# Exploring mutations in a nanobody against FeoA

The target is the iron transporter FeoA from the Terrabacteria group, possibly a single domain of it.

Target sequence: MYLCDGTVGNSYKVKEIKLPINIEKRLEALGMTQGTPIEVLNSKGHGILIVKIRGTRFALGRNITKNILVG

Starting nanobody, numbered sequentially along its chain: EVQLVESGGGVVQPGGSLRLSCAASGFDISGGFVYWYRQAAGIERELIASIDFKGRTDYVDSVKGRFTISRDNSENTMYLQMNSLRAEDTGLYYCASDRIPLMDDRFVFDFYWGQGTLVTVSS

Predicted structure:
Amino acid sequence: MYLCDGTVGNSYKVKEIKLPINIEKRLEALGMTQGTPIEVLNSKGHGILIVKIRGTRFALGRNITKNILVG
Amino acid sequence: EVQLVESGGGVVQPGGSLRLSCAASGFDISGGFVYWYRQAAGIERELIASIDFKGRTDYVDSVKGRFTISRDNSENTMYLQMNSLRAEDTGLYYCASDRIPLMDDRFVFDFYWGQGTLVTVSS
Repeated sequence: MYLCDGTVGNSYKVKEIKLPINIEKRLEALGMTQGTPIEVLNSKGHGILIVKIRGTRFALGRNITKNILVG
Repeated sequence: EVQLVESGGGVVQPGGSLRLSCAASGFDISGGFVYWYRQAAGIERELIASIDFKGRTDYVDSVKGRFTISRDNSENTMYLQMNSLRAEDTGLYYCASDRIPLMDDRFVFDFYWGQGTLVTVSS
């Protein structure tokens, strides 16, 4: 499943980031590495999610969340 | 709505020059990174140049010294000056942009592509 379909209150582990390598590395610098839990804190609709990664909150847009495979 | 539109591609002889433009609408390029990618036939898109929000540039070795990325924040437009063009530079050139992720959930990190402009280097 993709992160954009994640539900508020759940955590998901990153399986694959299907974005250009430079964007993938930017996300990894935020702590988004394989196996890292991503907690979905809130949804702003349209695939925009407020997530918590390694204790820090980020708002991620749909073009990011629709391309992150999670489990 | 966010839109990136590339222009300036065309046919040029080896050793020639082209200047590509990328006009942005729906967001301000000054707050993020701006990129040029290229895609040769049968190959995945590769990042070739970037410029950050402070104007710091980075290039892959294959274009360093020949290509120059720049931007005009007042026109919300970015450029790629390509000099000393070679046959291996042939491909589709895409601009792209992201917004810098912030620890404040009011600022959304996202990523956008243009449609591409074709550059053909042939004798």

All structures and binding outcomes here are computed predictions, and none has been measured in an experiment.

## Trial 1: Asp98 to Arg

The starting nanobody cannot be placed reliably on FeoA, so the contacts of Asp98, in its CDR3 loop, are unknown. Is mutating Asp98 to Arg predicted to make it a weaker binder?

Prediction: Yes, weaker. The mutation replaces a short, negative side chain with a long, positive one. Placement stays uncertain, so no contact explains the loss, and the starting design remains the running best.

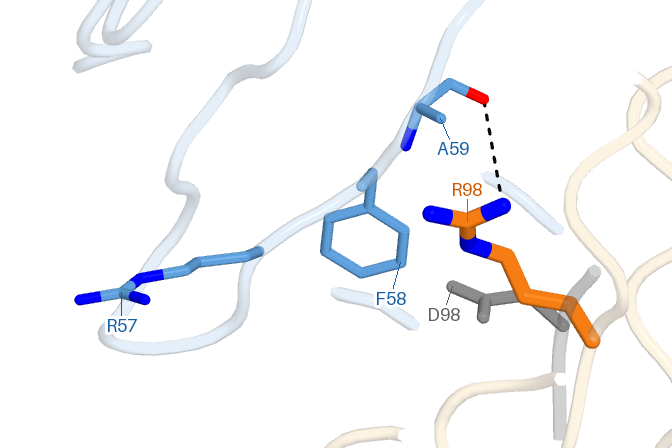
Asp98 to Arg, with the old binder laid onto the new pose, showing the old side chain in gray, the new one in orange and target Arg57, Phe58 and Ala59 in blue. Each close-up shows one of several predicted models, with close polar atoms joined by dashes; only those that persist from model to model count as bonds in the text.

## Trial 2: Arg106 to Leu and Phe109 to Thr

Neither CDR3 residue has an established partner on the target. What are Arg106 to Leu and Phe109 to Thr likely to do to predicted binding?

Prediction: Likely diminish it. The loop gives up both a positive charge and an aromatic ring, and either could matter. The pair is dropped.

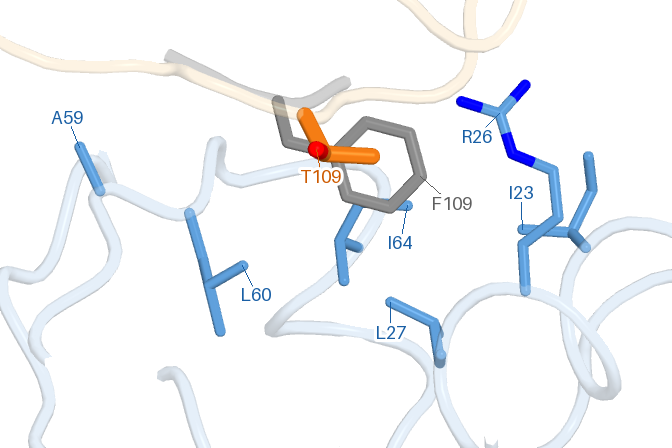
Phe109 to Thr, shown with target Ile23, Arg26, Leu27 and Leu60.

## Trial 3: Phe33 to Ile and Phe109 to Met

Binder Phe33 lies in CDR1 and Phe109 in CDR3, both without dependable contacts. Is the binder improved by Phe33 to Ile and Phe109 to Met?

Prediction: It appears not; binding is about the same. Both positions lose a ring but stay hydrophobic, which may soften the change, although opposing effects could also cancel. The starting design is kept.

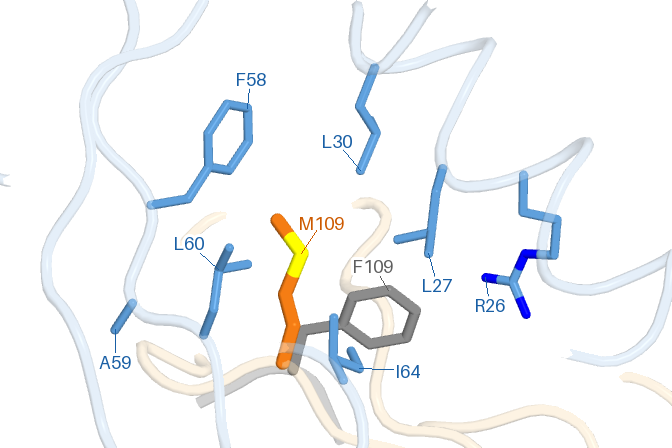
Phe109 to Met, shown with target Leu27, Leu30, Phe58 and Leu60.

## Trial 4: Tyr35 to Arg and Arg106 to Glu

What Tyr35 in CDR1 and Arg106 in CDR3 touch is unresolved. Could Tyr35 to Arg and Arg106 to Glu cost the binder some of its modelled grip?

Prediction: Yes, the grip loosens. One mutation trades an aromatic ring for a positive charge and the other reverses a charge. Their effects cannot be separated, and neither is kept.

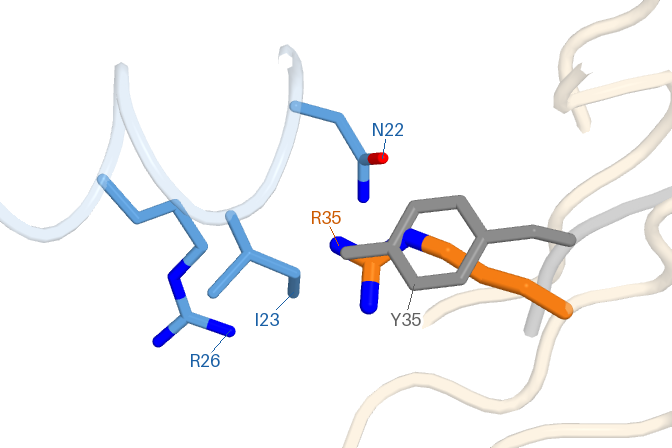
Tyr35 to Arg, shown with target Asn22, Ile23 and Arg26.

## Trial 5: Phe111 to Tyr

Phe111 in CDR3 has no settled position against the target. Does predicted binding survive Phe111 to Tyr intact?

Prediction: No, it weakens. Tyr adds only a hydroxyl, which can be costly if buried without a hydrogen-bond partner, but the structure is too uncertain to confirm that explanation. Phe111 stays.

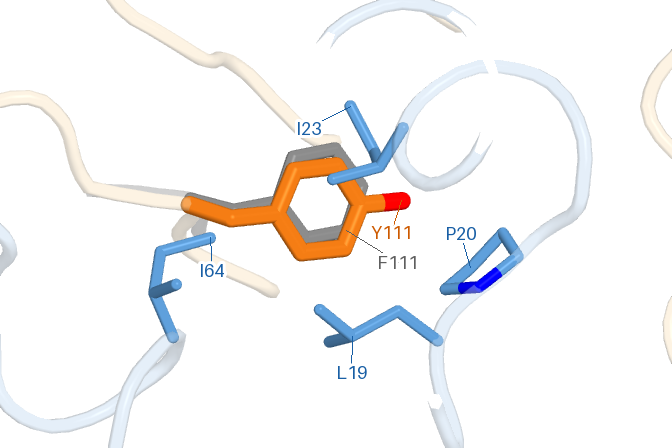
Phe111 to Tyr, shown with target Leu19, Pro20, Ile23 and Ile64.

## Trial 6: Asp110 to Ile

No contacts can be assigned to Asp110 in the starting CDR3. Is Asp110 to Ile expected to make this a weaker binder?

Prediction: Yes, weaker. The branched hydrocarbon of Ile cannot accept hydrogen bonds as Asp does, so a useful polar role may be lost. The mutation is discarded.

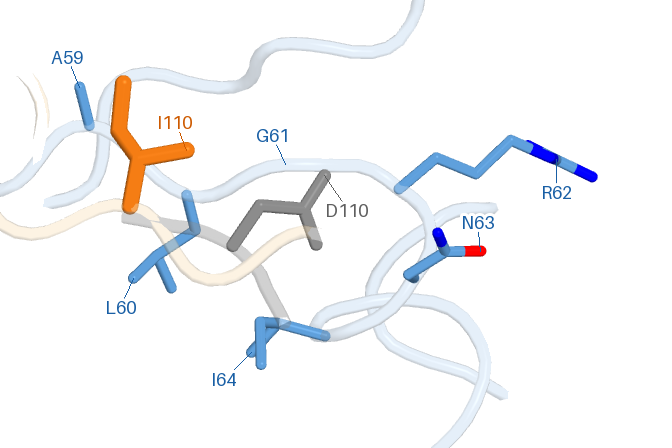
Asp110 to Ile, shown with target Gly61, Arg62, Asn63 and Ile64.

## Trial 7: Phe111 to Tyr and Tyr112 to Leu

These neighbouring aromatic residues close CDR3, and their target partners are undetermined. What are Phe111 to Tyr and Tyr112 to Leu likely to do to computed binding?

Prediction: Likely diminish it. Phe111 to Tyr is unfavourable alone in trial 5 and may account for this result, leaving the effect of Leu112 unclear. Both are set aside.

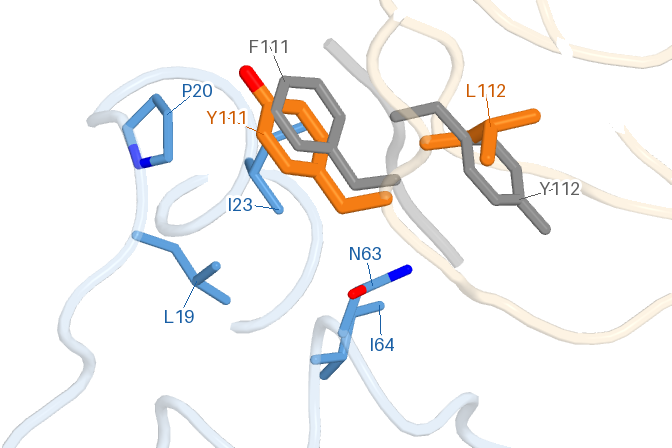
Phe111 to Tyr and Tyr112 to Leu, shown with target Pro20, Ile23 and Asn63.

## Trial 8: Leu102 to Ile and Asp110 to Thr

Both residues belong to CDR3, whose arrangement on FeoA is in doubt. Is the binder improved by Leu102 to Ile and Asp110 to Thr?

Prediction: It appears not; binding worsens. Together with trial 6, this suggests that the carboxylate of Asp110 is useful, though altered branching at binder position 102 could contribute. The starting design is still the running best.

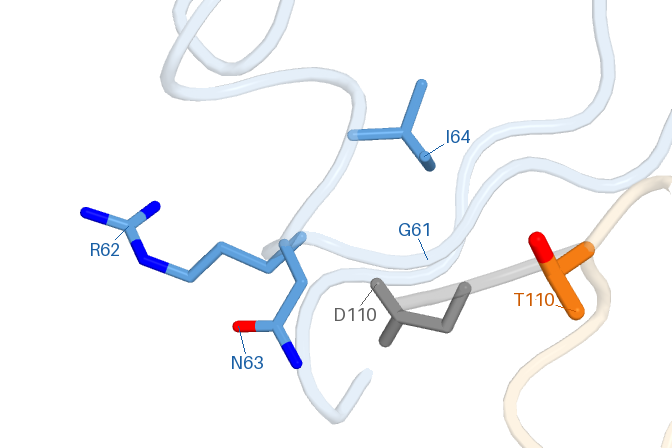
Asp110 to Thr, shown with target Gly61, Arg62, Asn63 and Ile64.

## Trial 9: Asp98 to Tyr and Asp104 to Arg

Neither of these acidic CDR3 residues has known contacts. Could Asp98 to Tyr and Asp104 to Arg cost the binder some of its predicted grip?

Prediction: No, the grip tightens, and this design becomes the running best. The nanobody now takes a credible position on FeoA. Its Tyr98 rests against target Ile23 and Arg26, while its Arg104 makes no consistent contact.

A flat ring suits the hydrocarbon of Ile and the long stem of Arg, and the Arg tried at position 98 may have suited this helix poorly. Tyr98 is not tested alone, however, and Arg104 could act through charge or loop shape.

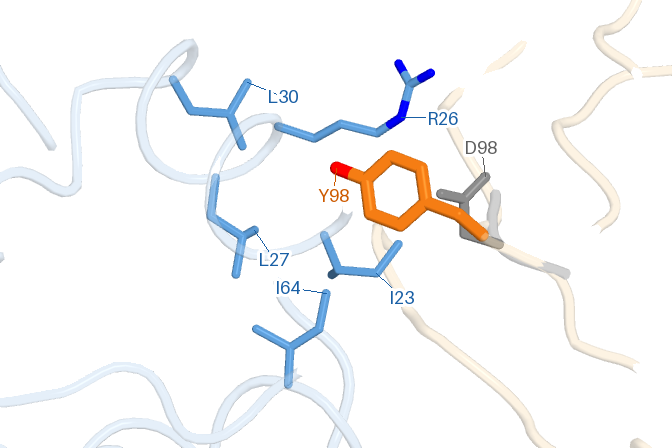
Asp98 to Tyr, shown with target Ile23, Arg26, Leu27, Leu30 and Ile64.

## Trial 10: Phe109 to Tyr

In the running best, binder Phe109 lies against target Leu30 and Phe58, and its backbone forms hydrogen bonds with the backbone of target Ala59 and Gly61. Does modelled binding survive Phe109 to Tyr intact?

Prediction: Yes, and it improves, so Tyr109 joins the running best. It keeps those interactions and also meets target Leu60, while binder Tyr98 now reaches target Ile64. The loop may be settling more snugly on this hydrophobic surface, though no single contact is shown to be the cause.

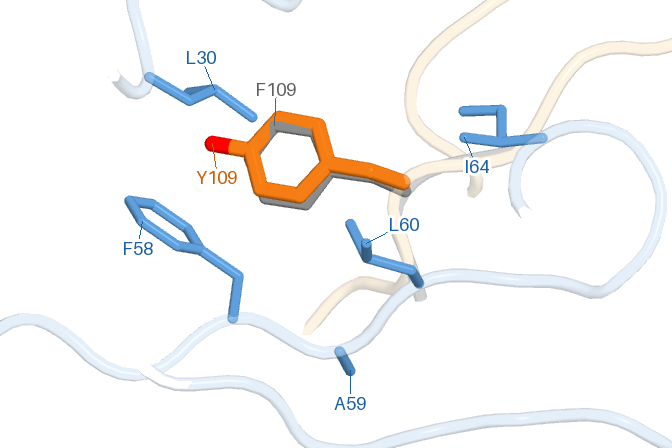
Phe109 to Tyr, shown with target Leu30, Phe58, Ala59 and Leu60.

## Trial 11: Phe111 to Tyr and Tyr112 to Asn

Binder Phe111 sits against target Pro20 and Ile23, and its backbone hydrogen-bonds to target Asn63, which binder Tyr112 only grazes. Are Phe111 to Tyr and Tyr112 to Asn predicted to make a weaker binder?

Prediction: Yes, much weaker. The nanobody no longer docks convincingly, and the pair is dropped. A hydroxyl may be unwelcome beside nonpolar Pro and Ile, consistent with trials 5 and 7. Losing the ring at binder position 112 could add to the damage.

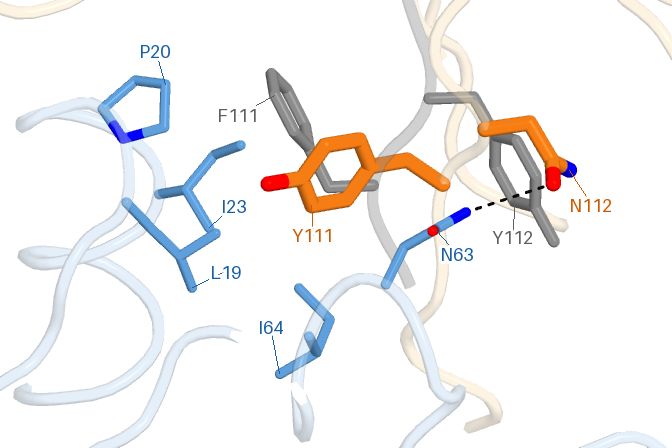
Phe111 to Tyr and Tyr112 to Asn, shown with target Pro20, Ile23 and Asn63.

## Trial 12: Tyr109 to Arg

Binder Tyr109 covers target Leu30, Phe58 and Leu60, and pairs its backbone with target Ala59 and Gly61. What is Tyr109 to Arg likely to do to predicted binding?

Prediction: Likely diminish it greatly. No trustworthy arrangement of the complex remains. A charged side chain is probably a poor match for this greasy patch, and displacing it could disturb the backbone pairing too. Tyr109 is retained.

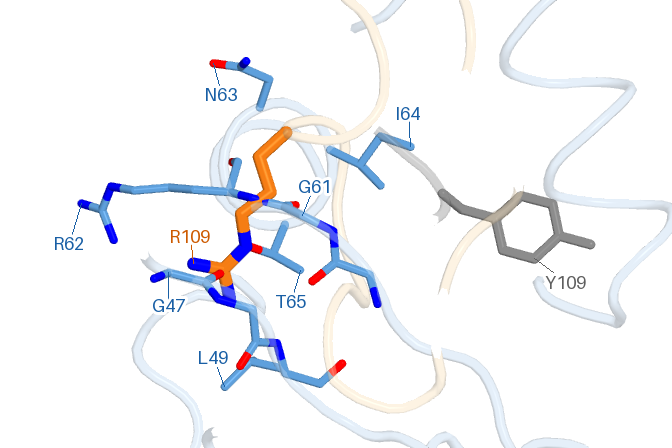
Tyr109 to Arg, with the variant laid onto the earlier design's pose, shown with target Ile48, Leu60, Gly61 and Arg62.

## Trial 13: Phe33 to Asn and Tyr112 to Leu

Binder Phe33 leans on target Arg26, and binder Tyr112 brushes target Asn63. Is the binder improved by Phe33 to Asn and Tyr112 to Leu?

Prediction: It appears not; binding worsens sharply. The nanobody's placement becomes uncertain, and the running best stands. Small, polar Asn may fail to cover target Arg26 as a larger hydrophobic side chain can, but Leu112 could also be responsible.

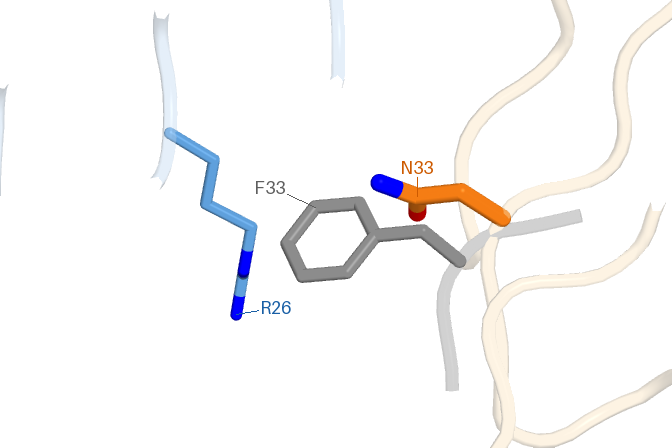
Phe33 to Asn, shown with target Arg26.

## Trial 14: Phe107 to Arg and Tyr109 to Phe

In CDR3, Phe107 makes only glancing contact with target Ala59, while Tyr109 lies on target Leu30, Phe58 and Leu60. Could Phe107 to Arg and Tyr109 to Phe cost the binder some of its computed grip?

Prediction: Yes, the grip loosens a great deal, and neither mutation is kept. Binder Arg107 still skims target Ala59, and Phe109 retains the packing partners and backbone bonds of Tyr109, so the contacts do not explain the loss. Undoing trial 10 probably accounts for some of it, and Arg107 may unsettle the loop.

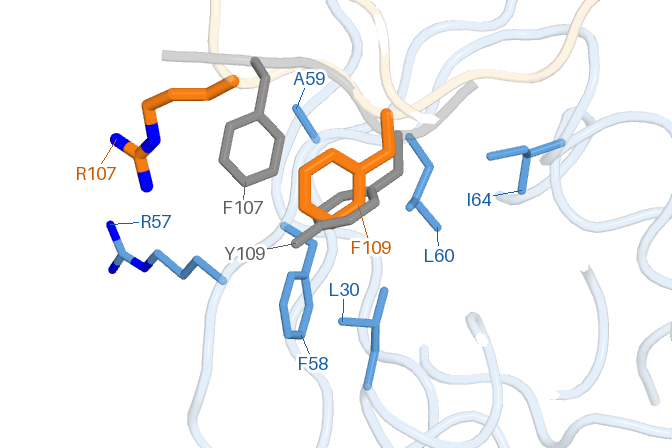
Phe107 to Arg and Tyr109 to Phe, shown with target Leu30, Arg57, Phe58, Ala59 and Leu60.

## Trial 15: Val108 to Asn and Asp110 to Ser

In CDR3, Val108 nestles against target Ile48, Ala59 and Leu60. Binder Asp110 touches target Gly61 and Asn63 and hydrogen-bonds to the backbone of target Asn63 and Ile64. Does predicted binding survive Val108 to Asn and Asp110 to Ser intact?

Prediction: No, it weakens severely. The complex loses its defined arrangement, and the running best is unchanged. Asn brings a polar amide to a nonpolar patch. Ser may be a poor substitute for Asp near the start of a target helix, where exposed backbone NH groups welcome a negative charge. That fits trials 6 and 8, although either mutation could dominate here.

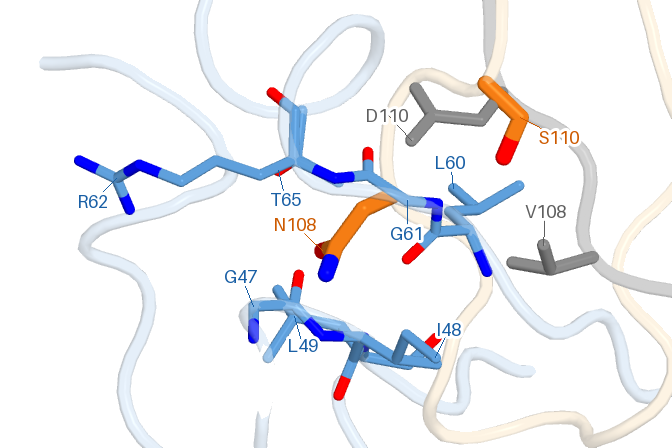
Val108 to Asn and Asp110 to Ser, with the variant laid onto the earlier design's pose, shown with target Ile48, Leu60, Gly61 and Arg62.

## Trial 16: Val34 to Met and Tyr112 to Phe

Binder Val34, in CDR1, has no lasting contact with FeoA, and binder Tyr112 just reaches target Asn63. Are Val34 to Met and Tyr112 to Phe expected to make a weaker binder?

Prediction: No, a stronger one, and both enter the running best. Met34 has no regular target partner either, and Phe112 still only grazes target Asn63, so the contacts leave the gain unexplained. Either mutation might improve packing within the nanobody.

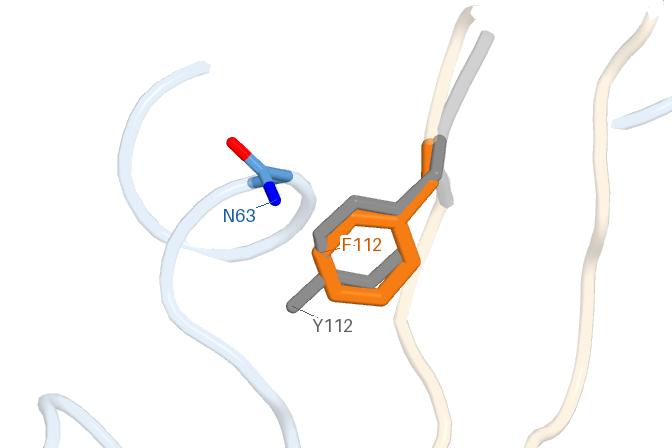
Tyr112 to Phe, shown with target Asn63.

## The overall best design

The design from trial 16 is the best overall, carrying Val34 to Met, Asp98 to Tyr, Asp104 to Arg, Phe109 to Tyr and Tyr112 to Phe. It is predicted to bind far better than the start, with moderate confidence in the modelled interface.

Its sequence: EVQLVESGGGVVQPGGSLRLSCAASGFDISGGFMYWYRQAAGIERELIASIDFKGRTDYVDSVKGRFTISRDNSENTMYLQMNSLRAEDTGLYYCASYRIPLMRDRFVYDFFWGQGTLVTVSS

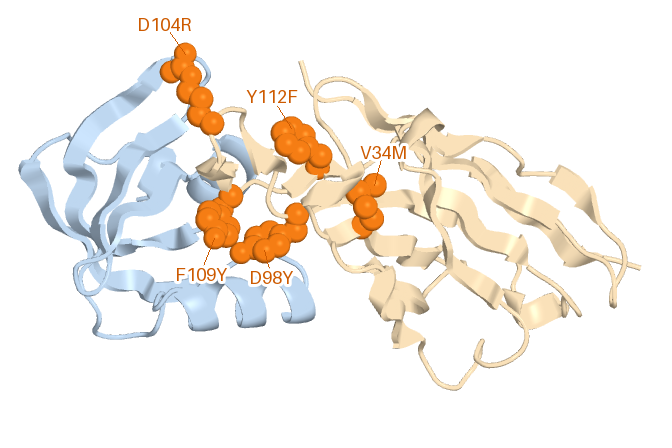
The whole final complex, with FeoA in pale blue, the nanobody in pale orange and the side chains that differ from the start as orange spheres.

## What FeoA wants from a binder

The predictions favour a CDR3 that pairs its backbone with target Ala59 and Gly61 and covers the hydrophobic surface nearby. Binder position 108 suits a nonpolar side chain such as Val, against target Ile48 and Ala59. Position 109 does best with Tyr, against target Leu30, Phe58 and Leu60. Position 110 favours Asp, which bonds to the backbone of target Asn63 and Ile64, and position 111 favours Phe, against target Pro20 and Ile23.

Along the target helix bearing Arg26, the models favour aromatic residues. Binder Tyr98 contacts target Ile23, Arg26 and Leu27, as well as Ile64. Binder Phe33 rests on target Arg26, while binder Tyr35 hydrogen-bonds to it and touches target Ile23. The nanobody framework adds contacts that no trial tests: Tyr37 and Trp113 meet target Pro20, and Tyr37 also hydrogen-bonds to target Asn22, which binder Leu47 touches.

Single mutations argue against Arg at binder position 98 or 109, Ile at 110 and Tyr at 111. Paired mutations suggest, less firmly, avoiding Asn at 33 or 108, Arg at 35 or 107, Ser or Thr at 110, and loss of the ring at 112. Overall, the predictions favour aromatic and nonpolar side chains on FeoA's hydrophobic patches, with an Asp placed where the target backbone can bond to it.